The target is a winged helix-turn-helix domain-containing protein from Bacteroides. The site addressed by the antibody Fv lies around a loop bearing a proline and two tyrosines, together with the neighbouring helices and strands and the N-terminus.

Target sequence: MEIHLANLRYVYDSHEFYVDDRKIQVRPQSASLLLLFLKAPYYTVTKEEIISSLWRQGDSNAGDRVRRALSDLRAFFRENSVNLSIESSGYVHSLAVLKR

Starting Fv: VH: EVKLEESGGGLVQPGGSMKLSCAASGFSLSDYFMNWVRQSPEKGLEWVAEISNAGNAQAIYYAESVKERFTILRDDSKSSVYLQMNSLRAEDTGIYYCSRLGISITARRHFFMDVWGAGTTVTVSS VL: DIQMTQSPTSLSASVGETVTITCRTSENILFGITWYQQKQGKSPQVLVYNNKKLADGVPSRFSGSGSGTQYSLKINSLQPEDFGTYYCQHWVFFLSTFGGGTKLEIK

Here is the predicted structure of the unmutated complex.
Amino acid sequence: MEIHLANLRYVYDSHEFYVDDRKIQVRPQSASLLLLFLKAPYYTVTKEEIISSLWRQGDSNAGDRVRRALSDLRAFFRENSVNLSIESSGYVHSLAVLKR
Amino acid sequence: EVKLEESGGGLVQPGGSMKLSCAASGFSLSDYFMNWVRQSPEKGLEWVAEISNAGNAQAIYYAESVKERFTILRDDSKSSVYLQMNSLRAEDTGIYYCSRLGISITARRHFFMDVWGAGTTVTVSS
Amino acid sequence: DIQMTQSPTSLSASVGETVTITCRTSENILFGITWYQQKQGKSPQVLVYNNKKLADGVPSRFSGSGSGTQYSLKINSLQPEDFGTYYCQHWVFFLSTFGGGTKLEIK
């Protein structure tokens, strides 16, 4: 099974990511966060879902960790020319396809 | 009124083909993920297929039991979703529902199948 | 794939009784579990989502609970309109799985 969104492709059985059919390496935390978005209906997740998925349980520093994980994933999108953005409104975060 | 209406069911022989239709009204179909779910006395409710909302990159998924035999399609200009079923087997017999995946985009996002049609019956029998 | 085991398969109870239906999963659930009610000859309707949140219009005698791999739907003080079949569901975009169902019948 493969998951496609914009120019990003994920191969489920091999855990491989491709951008424009080029295989790319994704840091484990960014890969986990990206997969959480891709598995979510409407590509939309909450802060609480990110915390529980990546770190099992929140603490006082969980908000800072979420912000850093999202920033790292945004940097990954820029560095690899992935045609996606992360749109945020309160506790809700969504992948959106960039208009090119 | 938000409504889904399935049609196209009936009797078909094993190995045969059938196309189901789902007409949507009262909402913009292009904004929603849409599903087919079937029901039989032996298995209860069984998810069959899902198609993402309209967009640049449409995602489509199937249950393993129907993969490569069934095709889900959407035509937003006709406010309709379809299920093309090929190589039908006795175990495909059941009531087929079209359903909309509802989502509330608030601080406590949730999703569930919030609108269902009344279903259309498919019988695969010699 | 996540396996969903719902129990009991059927249950007989009287009006006014309290019953509990359970759903066990083979793995932890990502986005919570949903409970549906299906009355005879009708399509399913949502009762509870995100493990314990009541859908609009659902009476407070229904409650959901659970975490990890075990979830329950409790119905306090059964009413005649509560008889039917109940399904749990987990949802991941590329895969949705229903429990096998629990038929709740009048005793």
């Amino acid at each position: 099974m493969e998951i496609h969104l914009a120019n990003l492709r994920y191969v489920y059985d091999s855990h491989e990511f491709y951008v424009d059919d080029r295989k790319i390496q994704v840091r484990p935390q960014s890969a986990s966060l990206l997969l959480l978005f891709l598995k979510a209906p409407y590509y939309t997740v909450t802060k609480e879902e990110i915390i529980s998925s990546l770190w099992r349980q929140g603490d006082s520093n969980a908000g800072d960790r979420v912000r850093r994980a999202l920033s790292d994933l945004r940097a990954f999108f820029r560095e690899n020319s992935v045609n996606l953005s992360i749109e945020s409104s309160g506790y809700v975060h969504s992948l959106a396809v960039l208009k090119r | 009124e938000v409504k889904l209406e399935e049609s196209g069911g009936g009797l078909v022989q094993p190995g045969g083909s059938m196309k189901l239709s789902c007409a949507a009204s009262g909402f913009s179909l292009s904004d929603y993920f849409m599903n087919w779910v079937r029901q039989s006395p032996e298995k209860g409710l069984e998810w069959v297929a899902e198609i993402s909302n309209a967009g640049n990159a449409q995602a489509i998924y199937y249950a393993e039991s129907v993969k490569e035999r069934f095709t889900i399609l959407r035509d937003d200009s006709k406010s309709s979703v379809y299920l093309q079923m090929n190589s039908l087997r006795a175990e495909d017999t059941g009531i087929y529902y079209c359903s909309r995946l509802g989502i509330s985009i608030t601080a406590r996002r949730h999703f569930f199948m919030d609108v269902w049609g009344a279903g259309t019956t498919v019988t695969v029998s010699s | 794939d996540i396996q969903m085991t719902q129990s009991p398969t059927s249950l007989s109870a009287s009006v006014g009784e309290t019953v509990t239906i359970t759903c066990r999963t083979s793995e932890n659930i990502l986005f919570g579990i949903t409970w549906y009610q299906q009355k005879q000859g009708k399509s399913p309707q949502v009762l509870v989502y995100n493990n314990k949140k009541l859908a609009d219009g659902v009476p407070s005698r229904f409650s959901g609970s659970g975490s990890g791999t075990q979830y329950s739907l409790k119905i306090n003080s059964l009413q005649p309109e509560d008889f039917g079949t109940y399904y749990c569901q987990h949802w991941v975009f590329f895969l949705s799985t229903f429990g096998g169902g629990t038929k709740l019948e009048i005793k």

All structures and binding effects described here were computed, and only experiments could confirm them. Numbering is sequential along each chain, rather than by an antibody scheme. Antibody residues are marked VH or VL, and unmarked residues belong to the target.

In the starting model, VH F33, VH L101, VH I103, VH F111 and VL W91 gathered around the target loop of P41, Y42 and Y43. VL F31, VL F93 and VL F94 all lay against K39, while VH R109 formed a salt bridge with E49.

The first variant combined VH A107K, VL W91R and VL F94Q, and predicted binding was improved. In CDR-L3, VL F94 had rested on M1, Y12 and K39, whereas the glutamine lay against Y43 and hydrogen-bonded to it. VL R91 kept the tryptophan's contact with P41, and in CDR-H3 the longer VH K107 settled against Y91, which alanine had only grazed. Either the new hydrogen bond or the added reach may have helped. This variant became the current lead.

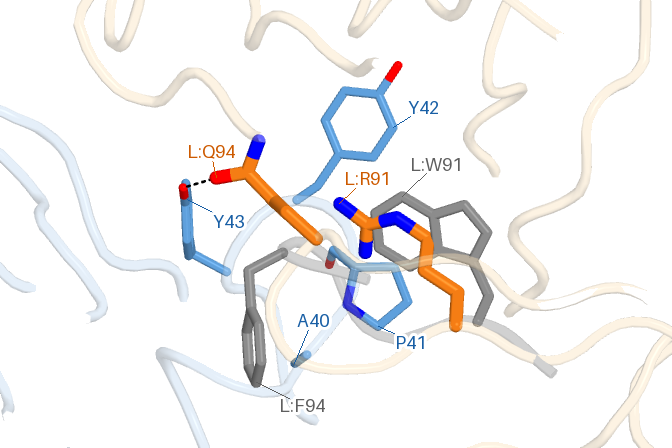
VL F94Q and VL W91R beside target P41, Y42 and Y43, with the old binder laid onto the new pose, old side chains in gray, new ones in orange and target residues in blue. The close-ups each come from a single predicted structure, whose polar contacts are dashed; a bond that most other predictions lack is treated as absent in the text.

With VH G102R, VL F31Y and VL F93I, computed binding went down sharply. In the lead, VL F31 had covered L36, K39, A40, P41 and E49, VL F93 had nestled among I3, Y12, L38 and K39, and VH G102 had just brushed Y42. The variant could not be placed reliably, so its contacts are unknown. Loss of a broad aromatic face and crowding at the former glycine are both possible causes. The lead was kept.

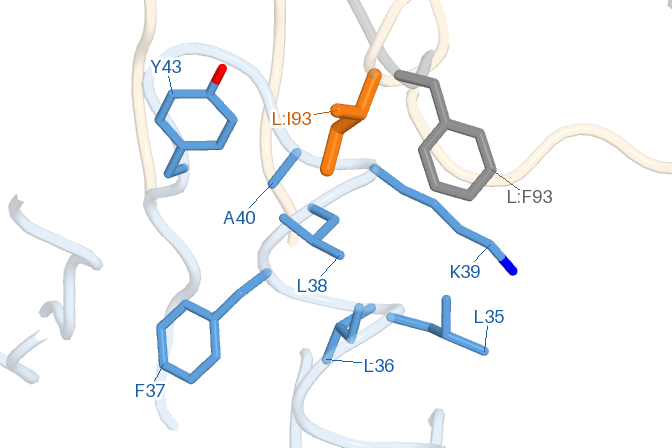
VL F93I near target L35, L38 and K39, with the variant laid onto the earlier design's pose.

VH F33N, VH S52G and VH I103Y together were predicted to be advantageous. The asparagine in CDR-H1 preserved the packing and backbone hydrogen bond with Y42 but gave up Y43, which now met VH A59 and hydrogen-bonded to the framework residue VH Y61. Smaller side chains may have let these neighbours approach. VH Y103 lay against Y42 as isoleucine had, and VH position 52 made no lasting contact in either form. All three substitutions were carried forward.

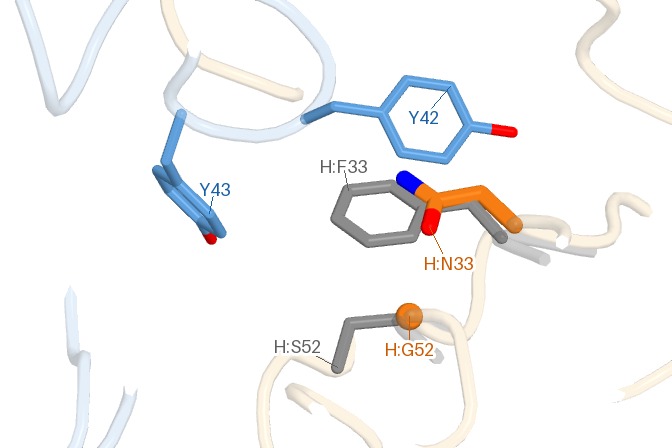
VH F33N and VH S52G with target Y42 and Y43.

A variant carrying VH Q58V and VH F111K was predicted to bind more weakly. VH position 58 stayed clear of the target. In CDR-H3, the lysine still reached P41 and Y42, but a flexible, charged chain is probably a poorer partner for those rings than phenylalanine. VH N56 and VH A59 also lost touch with Y43, and the pair of substitutions was dropped.

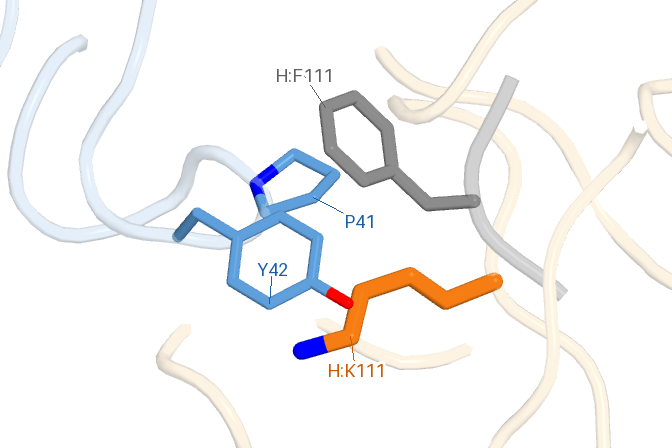
VH F111K with target P41 and Y42.

When VH R109S, VH F111H and VL R91K were introduced, the modelled interface deteriorated. VH R109 had supplied a salt bridge to E49, a hydrogen bond to the T44 backbone and packing on T46, none of which the short serine retained. VH H111 touched P41 but no longer Y42, and VL K91 leaned on P41. The adjacent VH R108 took over the bridge to E49, apparently without making up for the losses. The lead stood.

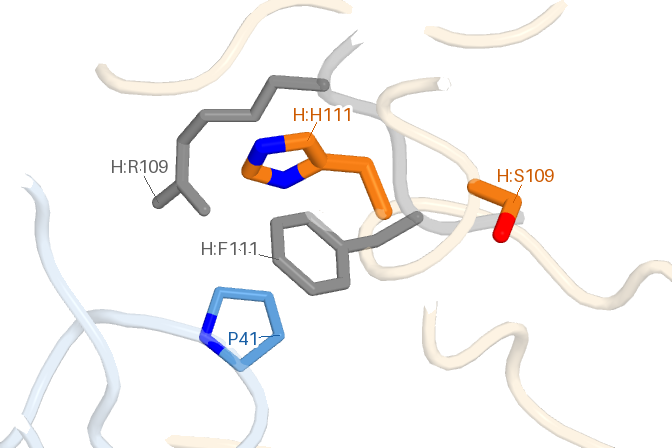
VH R109S and VH F111H with target P41, the old binder laid onto the new pose.

Predicted binding was reduced by the combination of VH N33F, VH N56G and VH R109F. The restored VH F33 regained Y43, while VH G56, VH A59 and VH Y61 lost their contacts with it. VH F109 lay on target T44, T46 and V92, but its ring could offer neither arginine's charge nor its hydrogen bond. Nonpolar packing may thus have been a poor exchange for polar pairing, and the variant was set aside.

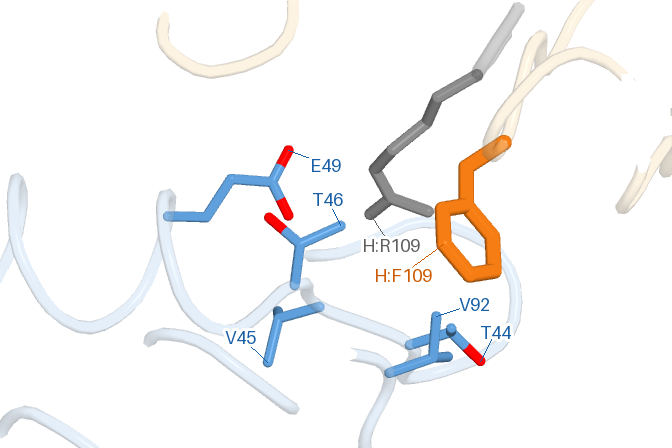
VH R109F among target T44, T46, E49 and V92.

The next variant, with VH Q58Y, VH K107S and VL Q94G, was predicted to bind far more weakly. Neither VH residue had a persistent contact in the current lead, whereas VL Q94 had hydrogen-bonded to the backbone of L38 and A40 and rested on Y43. Removing that amide, and perhaps loosening CDR-L3 with glycine, is the likeliest explanation, although no dependable complex emerged to show it. None of these substitutions was kept.

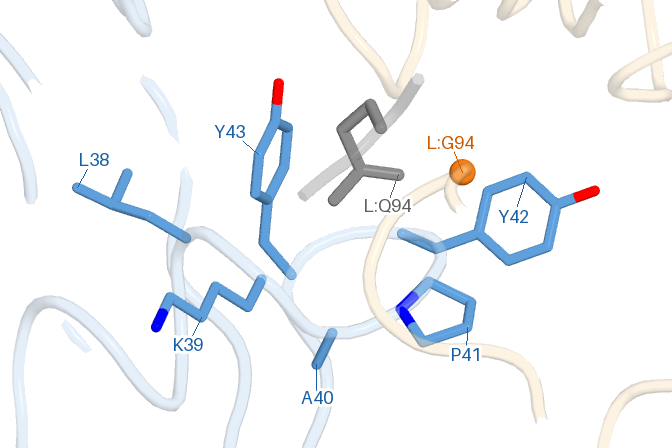
VL Q94G beside the target segment from L38 to Y43.

VH N56R, VH F111H and VL L95V were tested together, and computed binding went down. The arginine in CDR-H2 kept the contact with Y43 and added a hydrogen bond to the Y42 backbone. However, histidine again failed to reach Y42, the shorter VL V95 let go of M1, and VH Y61 lost its hydrogen bonds to H4 and Y43. These losses seem to have outweighed the gains, and the lead stayed as it was.

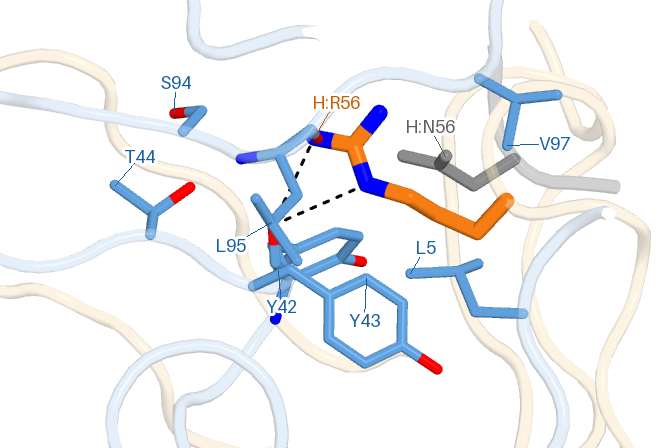
VH N56R near target Y42, Y43 and T44.

The set VH A59R, VH Y103R and VL F93Y was predicted to be severely damaging. VH R59 contacted H4 and L5 instead of Y43, while VH R103 remained on Y42. VL F93 had filled a largely hydrophobic pocket formed by M1, I3, Y10, Y12, L35, L38 and K39. Tyrosine made a backbone hydrogen bond with K39 but lost Y10 and L35, suggesting that the pocket accommodated its hydroxyl poorly. The two arginines may also have contributed, and the variant was discarded.

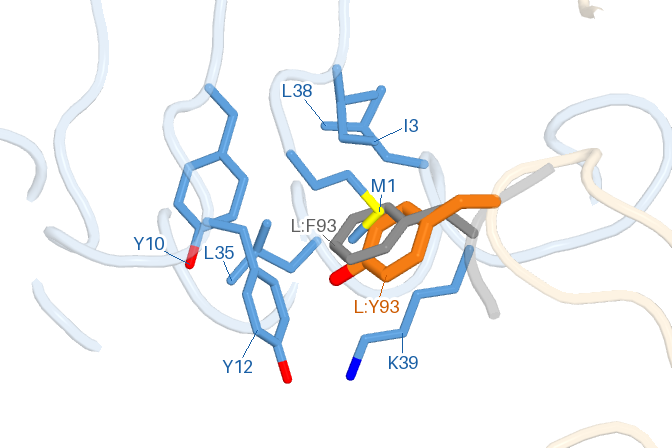
VL F93Y among target M1, I3, Y10, Y12, L35, L38 and K39.

With VL R91W and VL L95I, both in CDR-L3, predicted binding was reduced. The original tryptophan sat more fully on P41 than arginine had, but the β-branched isoleucine only skimmed M1, where leucine had packed. A hydrogen bond from VL E27 to Y12 and the contact of VH A59 with Y43 also disappeared. New CDR-H2 contacts with V97 apparently did not compensate, so the lead was retained.

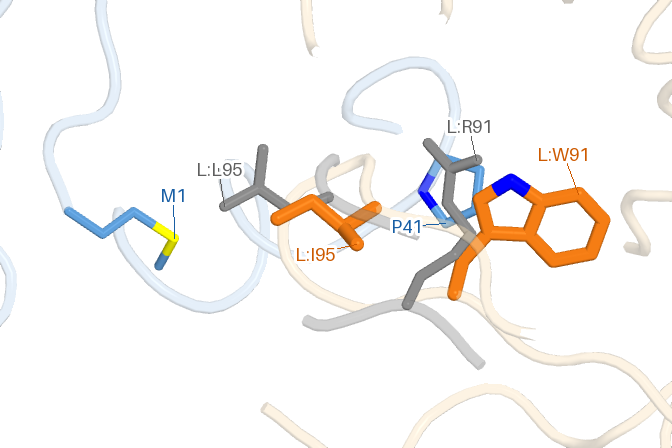
VL R91W and VL L95I with target M1 and P41.

VH N33P was then paired with VL L30R, and the modelled interface improved. Proline, which has no backbone NH, stayed against Y42 without the earlier hydrogen bond. In CDR-L1, VL position 30 exchanged L36 and K39 for S53, a polar neighbour plausibly suited to arginine. The Fv also shifted: VH E50 hydrogen-bonded to Y42, VH N56 moved from Y43 to Y42, and VL I2 met Y12. The benefit may have come from this wider rearrangement. The variant became the current lead.

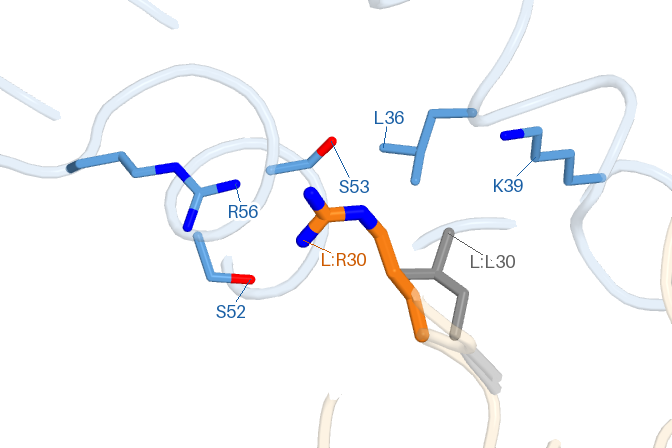
VL L30R with target L36, K39, S52 and S53.

VH R108T and VL V92I left predicted binding essentially unchanged. VH position 108 had no stable contact before or after, and isoleucine lay along K39 much as valine had. The modelled losses elsewhere, including VH F111 on Y42 and VL F93 on L35, had little apparent cost. The substitutions were not adopted.

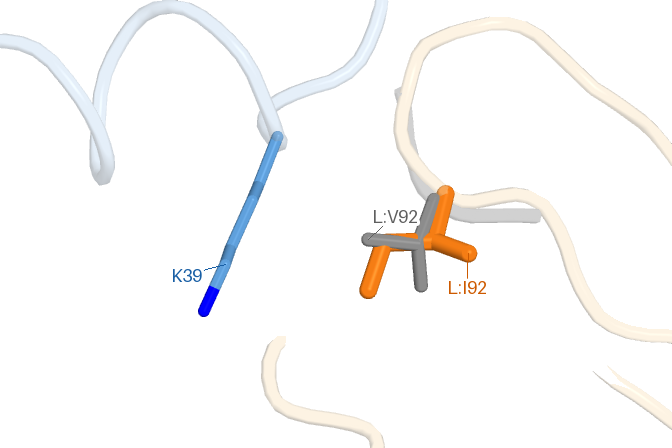
VL V92I beside target K39.

VH L101F with VL L95M was predicted to be tolerated, with no clear gain. VH L101 was by now only marginally in touch with Y42, so little was lost when phenylalanine failed to engage it. Methionine maintained the contact with M1, perhaps because it has the reach that valine and isoleucine lacked. The current lead remained in place.

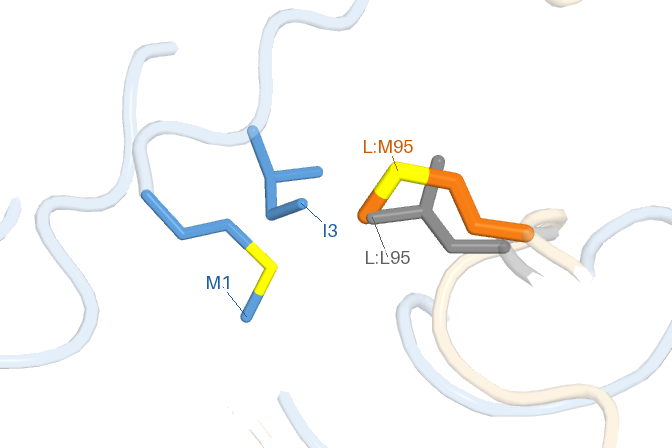
VL L95M near target M1 and I3.

For the variant with VL F31M, VL F93Y and VL L95I, computed binding went down steeply. It replaced both phenylalanines that had spread across the target around K39, as well as the leucine on M1, and no trustworthy binding geometry was found. VL F93Y had now appeared in two large declines, consistent with a pocket that disfavors a hydroxyl, though it was never tested alone. The variant was rejected.

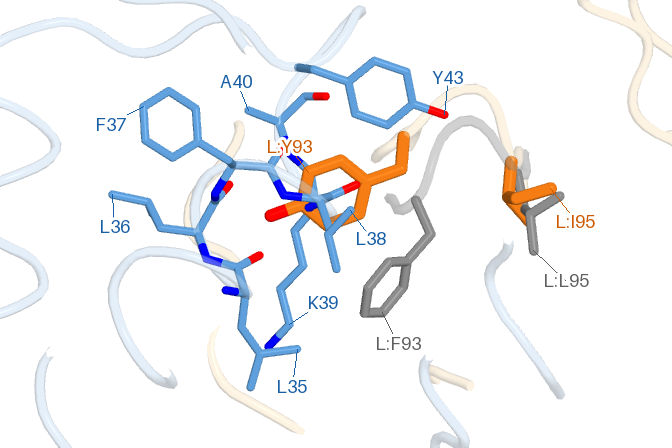
VL F93Y and VL L95I near target L35, L38 and K39, with the variant laid onto the earlier design's pose.

Combining VH N56S, VH R109F and VL R91Y greatly reduced predicted binding. In the lead, VH N56 and VL R91 had both touched Y42, the latter with a hydrogen bond, while VH R109 had held T44 and E49. The variant's placement was too uncertain to interpret, but disturbing both polar regions at once could account for the result. The lead was again kept.

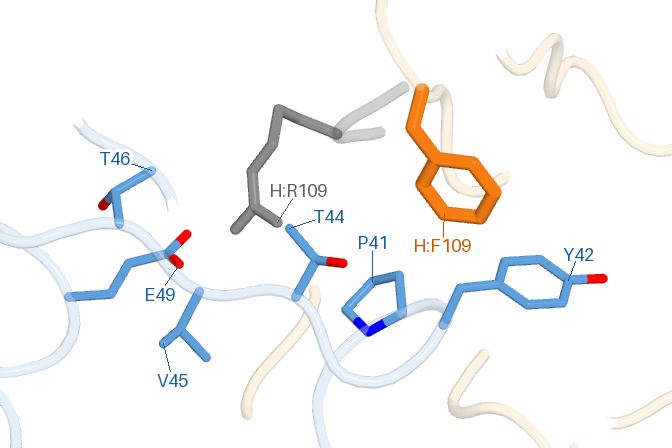
VH R109F near target T44, T46 and E49, with the variant laid onto the earlier design's pose.

With VH S28T, VH I105V and VL R30L, predicted binding was about the same. Neither VH position engaged the target in either form. The restored VL L30 gave up S53 and only grazed L36. That this reversal cost so little hints that the earlier gain owed more to VH N33P than to VL L30R. These substitutions were not carried forward.

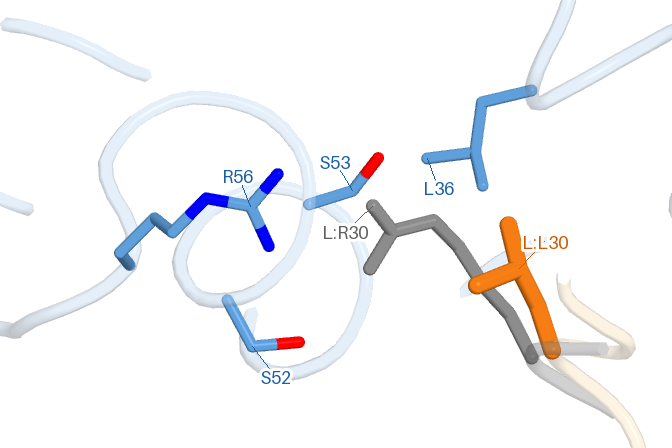
VL R30L with target L36, S52 and S53.

The best design overall therefore differed from the start by VH F33P, VH S52G, VH I103Y, VH A107K, VL L30R, VL W91R and VL F94Q. It was predicted to bind far more tightly than the starting Fv, and its interface was modelled with confidence.

Its sequence: VH: EVKLEESGGGLVQPGGSMKLSCAASGFSLSDYPMNWVRQSPEKGLEWVAEIGNAGNAQAIYYAESVKERFTILRDDSKSSVYLQMNSLRAEDTGIYYCSRLGYSITKRRHFFMDVWGAGTTVTVSS VL: DIQMTQSPTSLSASVGETVTITCRTSENIRFGITWYQQKQGKSPQVLVYNNKKLADGVPSRFSGSGSGTQYSLKINSLQPEDFGTYYCQHRVFQLSTFGGGTKLEIK

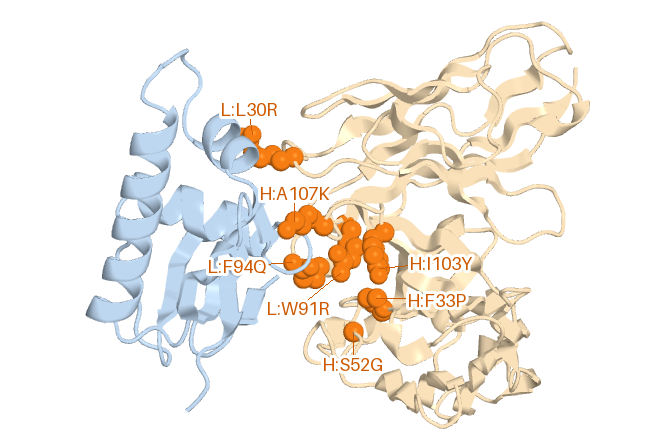
The whole final complex, with the target in pale blue, the binder in pale orange and the side chains that differ from the start as orange spheres.

Because the substitutions came in groups, the preferences of single positions remain inferences. The predictions favor phenylalanine at VL 93, in the pocket lined by I3, Y10, Y12, L35 and L38, at VL 31, across L36 and K39 to P41, and at VH 111, against P41 and Y42. They also favor two polar anchors: glutamine at VL 94, bonding to the backbone of L38, A40 and Y42, and arginine at VH 109, pairing with E49 and the T44 backbone. Around Y42 they favor a compact residue such as proline at VH 33, with hydrogen-bonding partners such as VH E50 and VL R91, while leucine or methionine at VL 95 suits M1.

Conservative changes at VH 28, VH 105 and VL 92 are expected to matter little. The changes to avoid, as far as the predictions show, are adding a hydroxyl or removing the ring at VL 93, deleting the amide at VL 94, removing the charge at VH 109, placing lysine or histidine at VH 111, and using a β-branched residue at VL 95.